# Nanobody variants against a GIY-YIG nuclease

The binder covered a patch of strands, loops and neighbouring helices on a GIY-YIG nuclease family protein from Endozoicomonas. All structures and changes in binding described here were predicted, and none was measured.

Target sequence: MNWFVYIILASNNSLYTGITTNVERRWKEHAGEKKGGARFFNGKKPAALMYVEAGHNRSTASRREAAIKKMTRTQKEALLKEKQNIASNYAEVLSVETRL

Starting nanobody (VHH): DVQLVESGGGLVQPGGSLRLSCAASGFTFSDYRMGWFRQAPGKEREFIGAITWSGRESWYAYSEKGRFTISRDNSKNTLYLQMNSLRPEDTAVYYCAALGGFSVNYDAGLYWGQGTLVTVSS

Predicted starting complex, target first:
């Protein structure tokens, strides 16, 4: 089973870290388009999907999530620039726009 | 070097309008989602809204619904924020942000401009 680690920039400028098997579904849940979004987004809105990291199972994703949650803001922002970040493959999730 | 330079801020009366610009350089502007944030004195920076790389879709924070419009002109590498029906609580430094690219080169960074001050006061 393929697990992903992701970071969402929230409307209060915080960086939210989570894991999922389906990035598009999880985004819609946090945005309120489907039930089941994290309590973190009560009263906040996901602004942008900034980070997606593939290549995990549930156990490795959970450990990576915990490690990222311990990072400072500066460290998380540096992480966004790393080559393993595939968030650009999900640009359409936020806008439903297909790149022509 | 990525650069984002906001302009167009100033003093405006309540109920007035103002248009902010953000000039971008140092990256392929048309590959990036772009957004606007603001920071009022003594408060955390907060999201206003964002726009897709093509400019075809935009989305906004719940609290500013209907008053603000984000647009972009990819031929000029410029992002815009049209603000209408301004209120004193809109007084803040307004920041342009690059929110990660739709790029084959994985340039997904988060970049900020220096900000432009908007003061809404009678």
């Amino acid at each position: 089973m393929n697990w992903f680690v992701y970071i969402i920039l929230a409307s209060n400028n915080s960086l939210y870290t989570g894991i999922t098997t389906n990035v598009e579904r999880r985004w819609k849940e946090h945005a309120g388009e489907k039930k089941g979004g994290a309590r973190f987004f009560n009263g906040k809105k996901p602004a942008a999907l900034m980070y997606v990291e593939a290549g995990h199972n549930r156990s490795t994703a959970s450990r990576r999530e915990a490690a990222i949650k311990k990072m400072t803001r500066t460290q998380k922002e540096a992480l966004l620039k790393e080559k393993q970040n595939i968030a650009s493959n999900y640009a359409e999730v936020l806008s439903v726009e297909t790149r022509l | 070097d990525v650069q984002l330079v906001e302009s167009g801020g100033g003093l405006v009366q309540p109920g007035g309008s103002l248009r902010l610009s953000c000039a971008a350089s140092g990256f392929t502007f048309s590959d990036y989602r772009m957004g606007w944030f603001r920071q009022a004195p003594g408060k955390e920076r907060e999201f206003i809204g964002a726009i897709t790389w093509s400019g075809r879709e935009s989305w906004y924070a719940y609290s500013e619904k209907g008053r603000f419009t984000i647009s972009r002109d990819n031929s000029k590498n410029t992002l815009y924020l049209q603000m209408n029906s301004l209120r004193p609580e809109d007084t803040a430094v307004y920041y342009c942000a690059a929110l990660g690219g739709f790029s084959v080169n994985y340039d997904a960074g988060l970049y900020w401009g220096q900000g432009t001050l908007v003061t809404v006061s009678s």

Numbering runs sequentially along each chain and follows no antibody scheme. Every swap was made in the binder, on the best design so far, called the parent sequence.

## CDR3 and CDR1 at the target's strands

The first mutant carried L99->V in CDR3, where the leucine rested against target A48. The swap was predicted to impair binding. The mutant could not be placed reliably on the target, but the shorter, beta-branched valine may have fallen short of the strand.

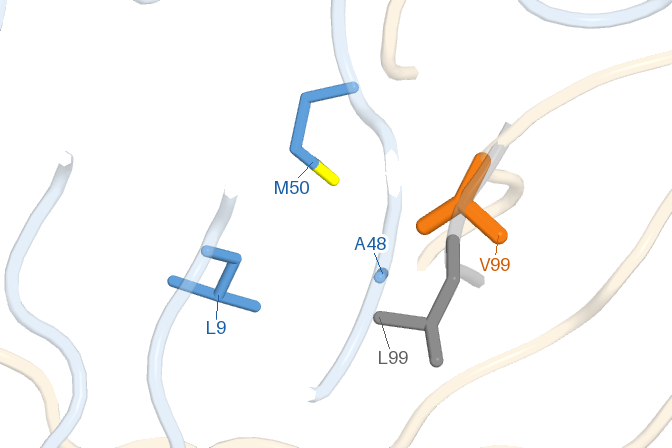
L99->V is shown near target L9, A48 and M50, with the old side chain gray, the new one orange and target residues blue. These views use one predicted model apiece and draw its polar contacts as dashes; the text counts only contacts that most of the models share.

R33->Y and F102->N came together. R33 in CDR1 had hydrogen-bonded to the backbone of target L49, and F102 in CDR3 had lain against target S88 and A91. Predicted binding was far worse than that of the parent sequence. No dependable complex emerged, and the loss could not be assigned to either swap.

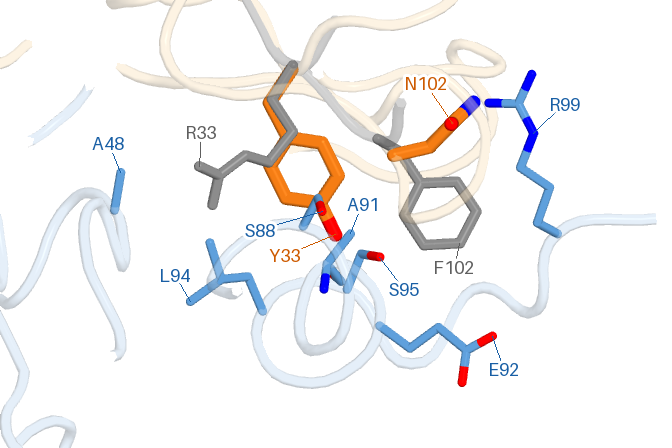
R33->Y and F102->N are overlaid on the parent's pose, near target A48, S88, A91 and E92.

## CDR2 beside a target loop

E57->K reversed the charge of a CDR2 residue that sat against target S95 and V96. The modelled association improved, and the swap was carried forward. The lysine only grazed those residues, so direct contacts did not explain the gain. A positive charge may have better suited a region containing target E92 and E97.

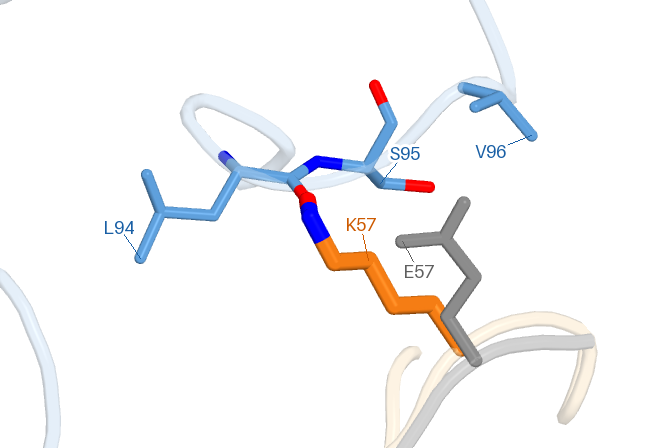
E57->K is shown beside target L94, S95 and V96.

## CDR3 between strand and helices

G101->A added a methyl group where the glycine just brushed target S88. It appeared to have no effect on predicted binding and was not kept. The alanine made the same faint contact, suggesting room for a methyl but little to gain from one.

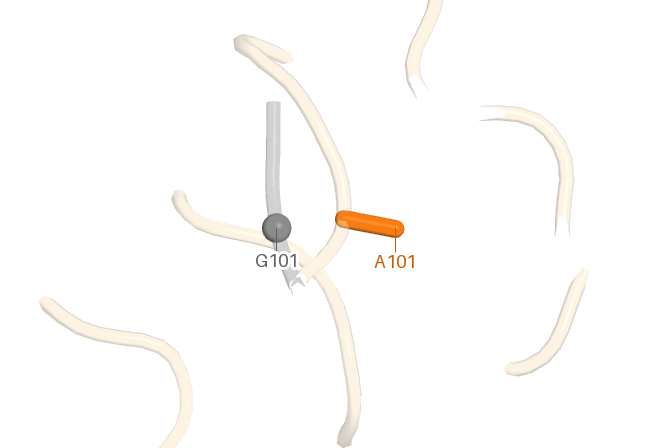
G101->A is shown with no target residue close enough to draw.

The next mutant combined L99->H and Y106->W, at residues that had contacted target A48 and K83, respectively. Its computed binding was far worse than the parent's, and its placement was uncertain. A polar histidine plausibly suited the nonpolar A48 site poorly, though the larger tryptophan could also have contributed.

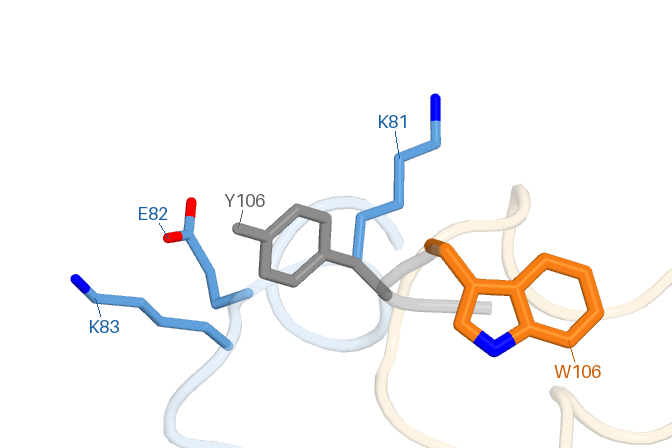
Y106->W is shown beside target K81, E82 and K83.

G101->E put an acidic side chain at the glycine that skimmed target S88. The predicted association deteriorated sharply, leaving no trustworthy structure. Since alanine had been tolerated, the likely problem was glutamate's size or charge more than the loss of glycine.

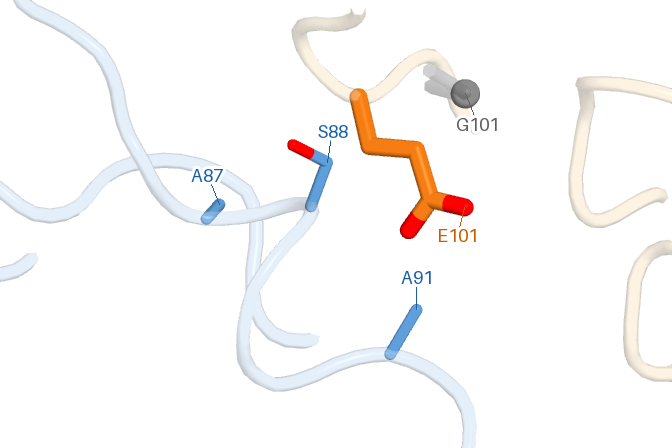
G101->E is shown near target A87, S88 and A91.

G100->R was paired with L110->T. The glycine had lightly touched target M50, and the leucine had nestled against target L9 and M50. The pair was predicted to impair binding severely, and no bound arrangement could be trusted. Arginine may have crowded this hydrophobic patch, threonine may have covered it poorly, or both.

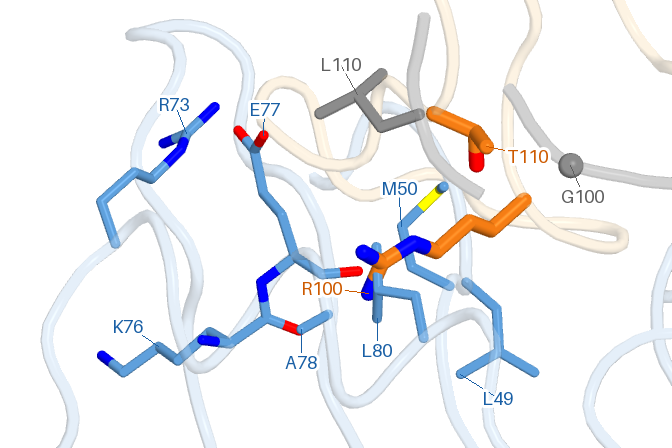
G100->R and L110->T are overlaid on the parent's pose, near target M50, R73, E77 and L80.

## The strand edge and its surroundings

R33->I removed the side chain that hydrogen-bonded to the backbone of target L49. Predicted binding was on par with that of the parent sequence, which kept its arginine. The isoleucine leaned on target A91, so nonpolar contact may have compensated for the lost bond.

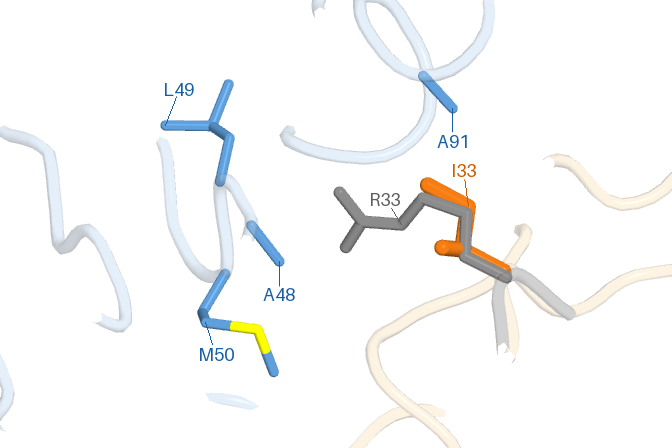
R33->I is shown among target A48, L49, M50 and A91.

S54->D and L110->Q changed a CDR2 serine hydrogen-bonded to target E97 and the leucine covering target L9 and M50. The modelled association deteriorated greatly, with no reliable geometry to inspect. Repulsion between the aspartate and target E97 was one possible cause, and a polar amide on the hydrophobic patch was another.

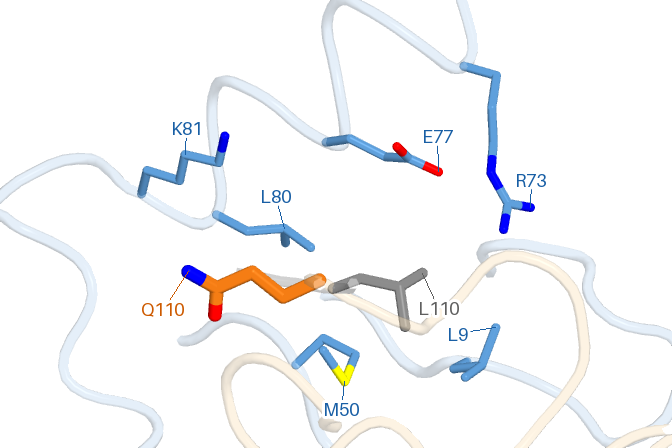
L110->Q is overlaid on the parent's pose, near target L9, M50, E77 and L80.

## CDR2 and CDR3 along the helices

W53->Y put a smaller aromatic residue where tryptophan had met target A91 and E92. The swap left predicted binding about the same and was not retained. Tyrosine kept only the A91 contact, while binder R33 and W59 reached target L94 and binder Y62 reached target K45. The large indole ring therefore seemed dispensable.

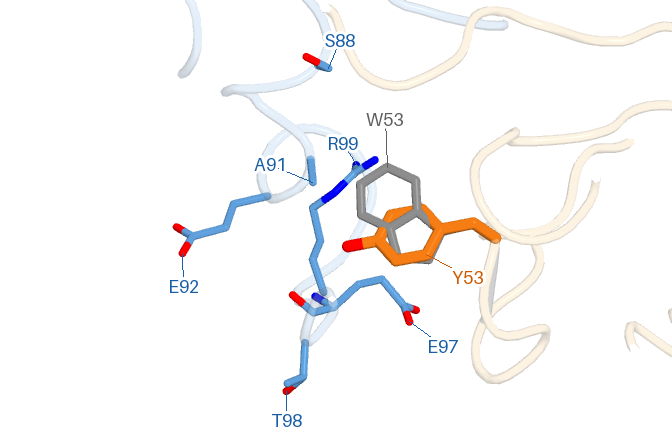
W53->Y is shown near target S88, A91, E92 and E97.

A108->Y enlarged a CDR3 residue that had scarcely reached target M50, L80 and N85. Computed binding was better than the parent's, and Y108 joined K57 in the parent sequence. The tyrosine settled against target M50, A87 and S88, probably filling space that alanine had left empty. That apparently outweighed the contacts lost between binder W53 and target A91, and between binder L110 and target M50.

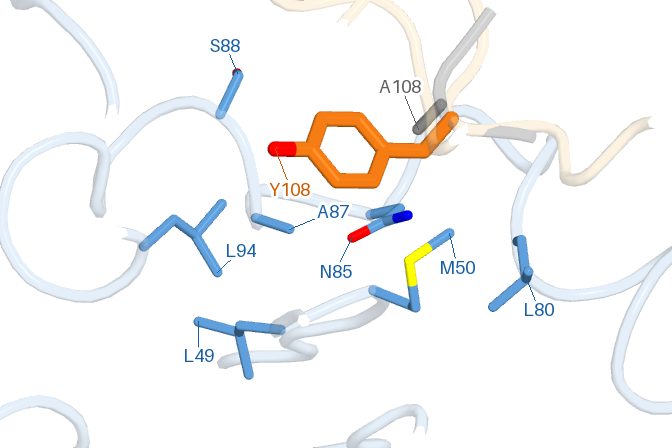
A108->Y is shown among target M50, L80, N85, A87 and S88.

R56->Y replaced a CDR2 arginine that lay against target E97 and formed a salt bridge with it. The predicted association held, and the parent stayed unchanged. Tyrosine found no lasting partner, binder L110 regained target M50, and binder Y108 lost target M50 and A87. The salt bridge seemed to contribute little, perhaps because water competed for its charges.

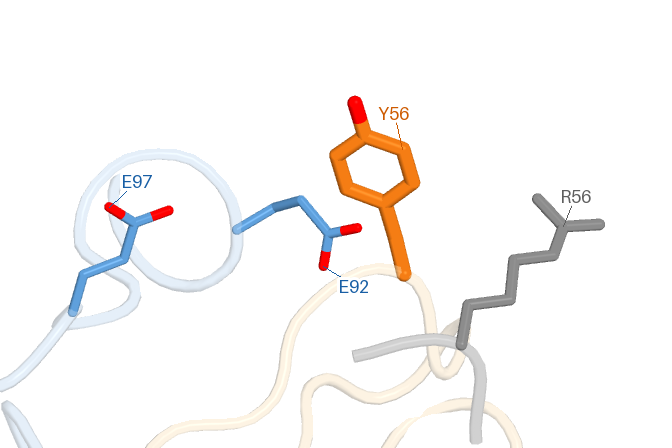
R56->Y is shown beside target E92 and E97.

S54->G and Y111->F each removed a hydroxyl. The serine had hydrogen-bonded to target E97, and the CDR3 tyrosine had rested on target K81. Together the swaps were predicted to impair binding. Glycine bonded to E97 through its backbone and phenylalanine still met K81, while binder Y108 traded target M50 for N85. These modest changes did not clearly explain the loss or single out either swap.

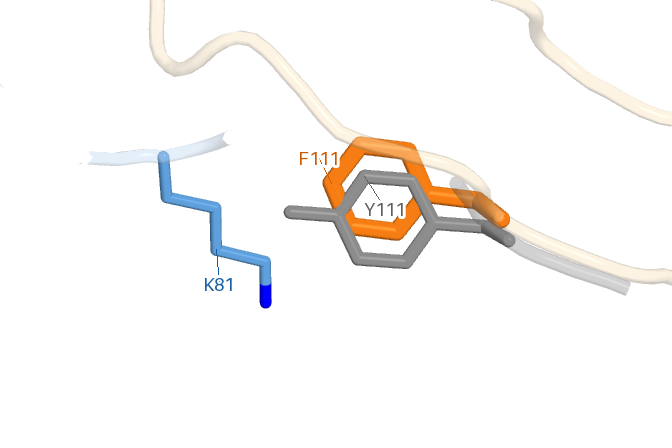
Y111->F is shown against target K81.

Y108->L and Y111->G replaced the rings lying against target M50, A87 and S88 and against target K81, respectively. Modelled binding was far worse than that of the parent sequence, and the complex was poorly defined. Losing both rings probably stripped too much packing surface from CDR3, though their separate shares were unknown.

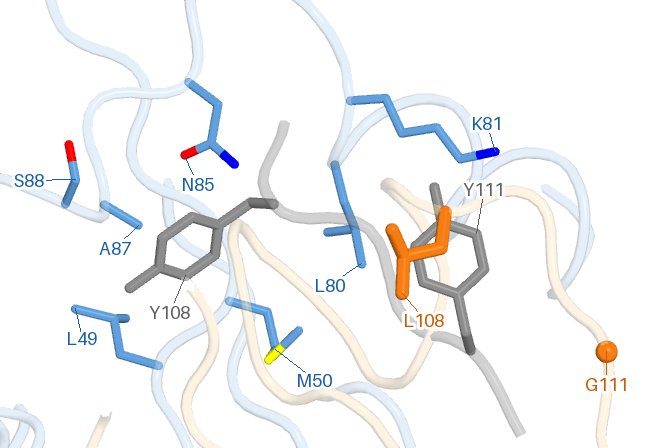
Y108->L and Y111->G are overlaid on the parent's pose, near target M50, K81, A87 and S88.

S54->M put a longer, nonpolar side chain in place of the serine bonded to target E97. The computed association seemed to hold, and the swap was not carried forward. Methionine lay along E97 and bonded to it through the backbone. Binder T52 and G55 also gained hydrogen bonds to E97, and binder W53 returned to target A91. These contacts may have stood in for the serine hydroxyl.

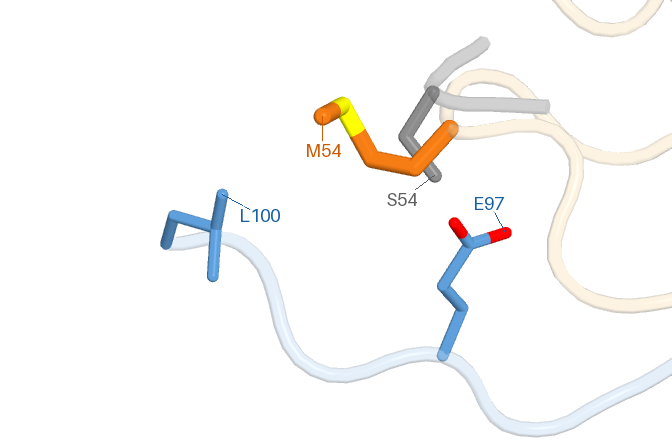
S54->M is shown near target E97 and L100.

L110->V shortened the leucine that, in this parent, contacted target L9. The swap was predicted to impair binding greatly, and no credible pose was obtained. Because valine is also hydrophobic, leucine's reach and shape probably mattered. This fitted the heavy losses of the double mutants with threonine or glutamine here.

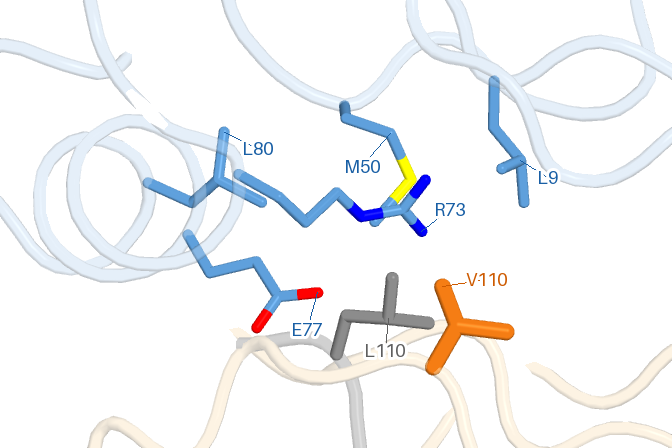
L110->V is shown among target L9, M50, E77 and L80.

W53->P and F102->S replaced aromatic residues that were then touching target E97 and A91, respectively. Predicted binding was far better than the parent's, and both swaps were kept. Proline sat against target A91 and E92, while the serine only grazed target S88. Binder T52 and the S54 backbone gained hydrogen bonds to target E92, binder R33 met target A48, and binder Y108 lost target A87. Smaller residues may have let CDR2 settle against the helix, with proline perhaps stiffening the loop, but neither swap was tested alone.

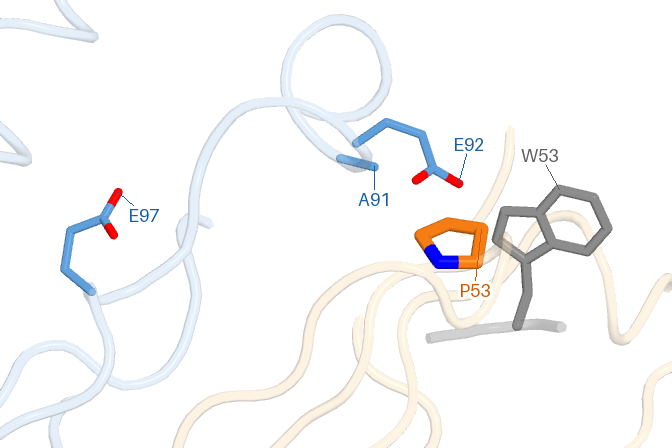
W53->P is shown beside target A91, E92 and E97.

## The whole interface

The best design carried W53->P, E57->K, F102->S and A108->Y. It was predicted to bind far better than the start, and its interface was modelled with confidence.

Final sequence: DVQLVESGGGLVQPGGSLRLSCAASGFTFSDYRMGWFRQAPGKEREFIGAITPSGRKSWYAYSEKGRFTISRDNSKNTLYLQMNSLRPEDTAVYYCAALGGSSVNYDYGLYWGQGTLVTVSS

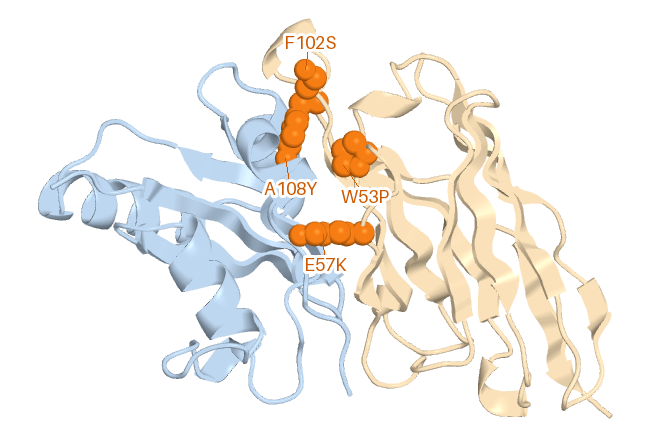
The final complex is shown with the target pale blue, the binder pale orange and the side chains that differ from the start as orange spheres.

The predictions favored close nonpolar cover of the target's strands and the adjoining helices. In the binder, that meant leucine at 99 against target A48 and M50, leucine at 110 against target M50 and E77, and tyrosine at 108, which touched target M50, L80 and S88 and hydrogen-bonded to the M50 backbone. Binder Y111 on target K81 also seemed worth keeping, although it was changed only in double mutants. Binder F37, F47, W59 and W112 extended the interface around target L9, S11, N13 and A47, but were never varied.

Around the target's A91 and E92, the models favored a compact proline at binder position 53 together with serine at 102, and lysine over glutamate at 57. Binder positions 33, 54 and 56 each tolerated a quite different side chain with no predicted gain. The swaps to avoid, on these predictions, were valine at 99 or 110 and glutamate at 101. Polar residues at 99 or 110 and arginine at 100 were also suspect, on the weaker evidence of paired swaps.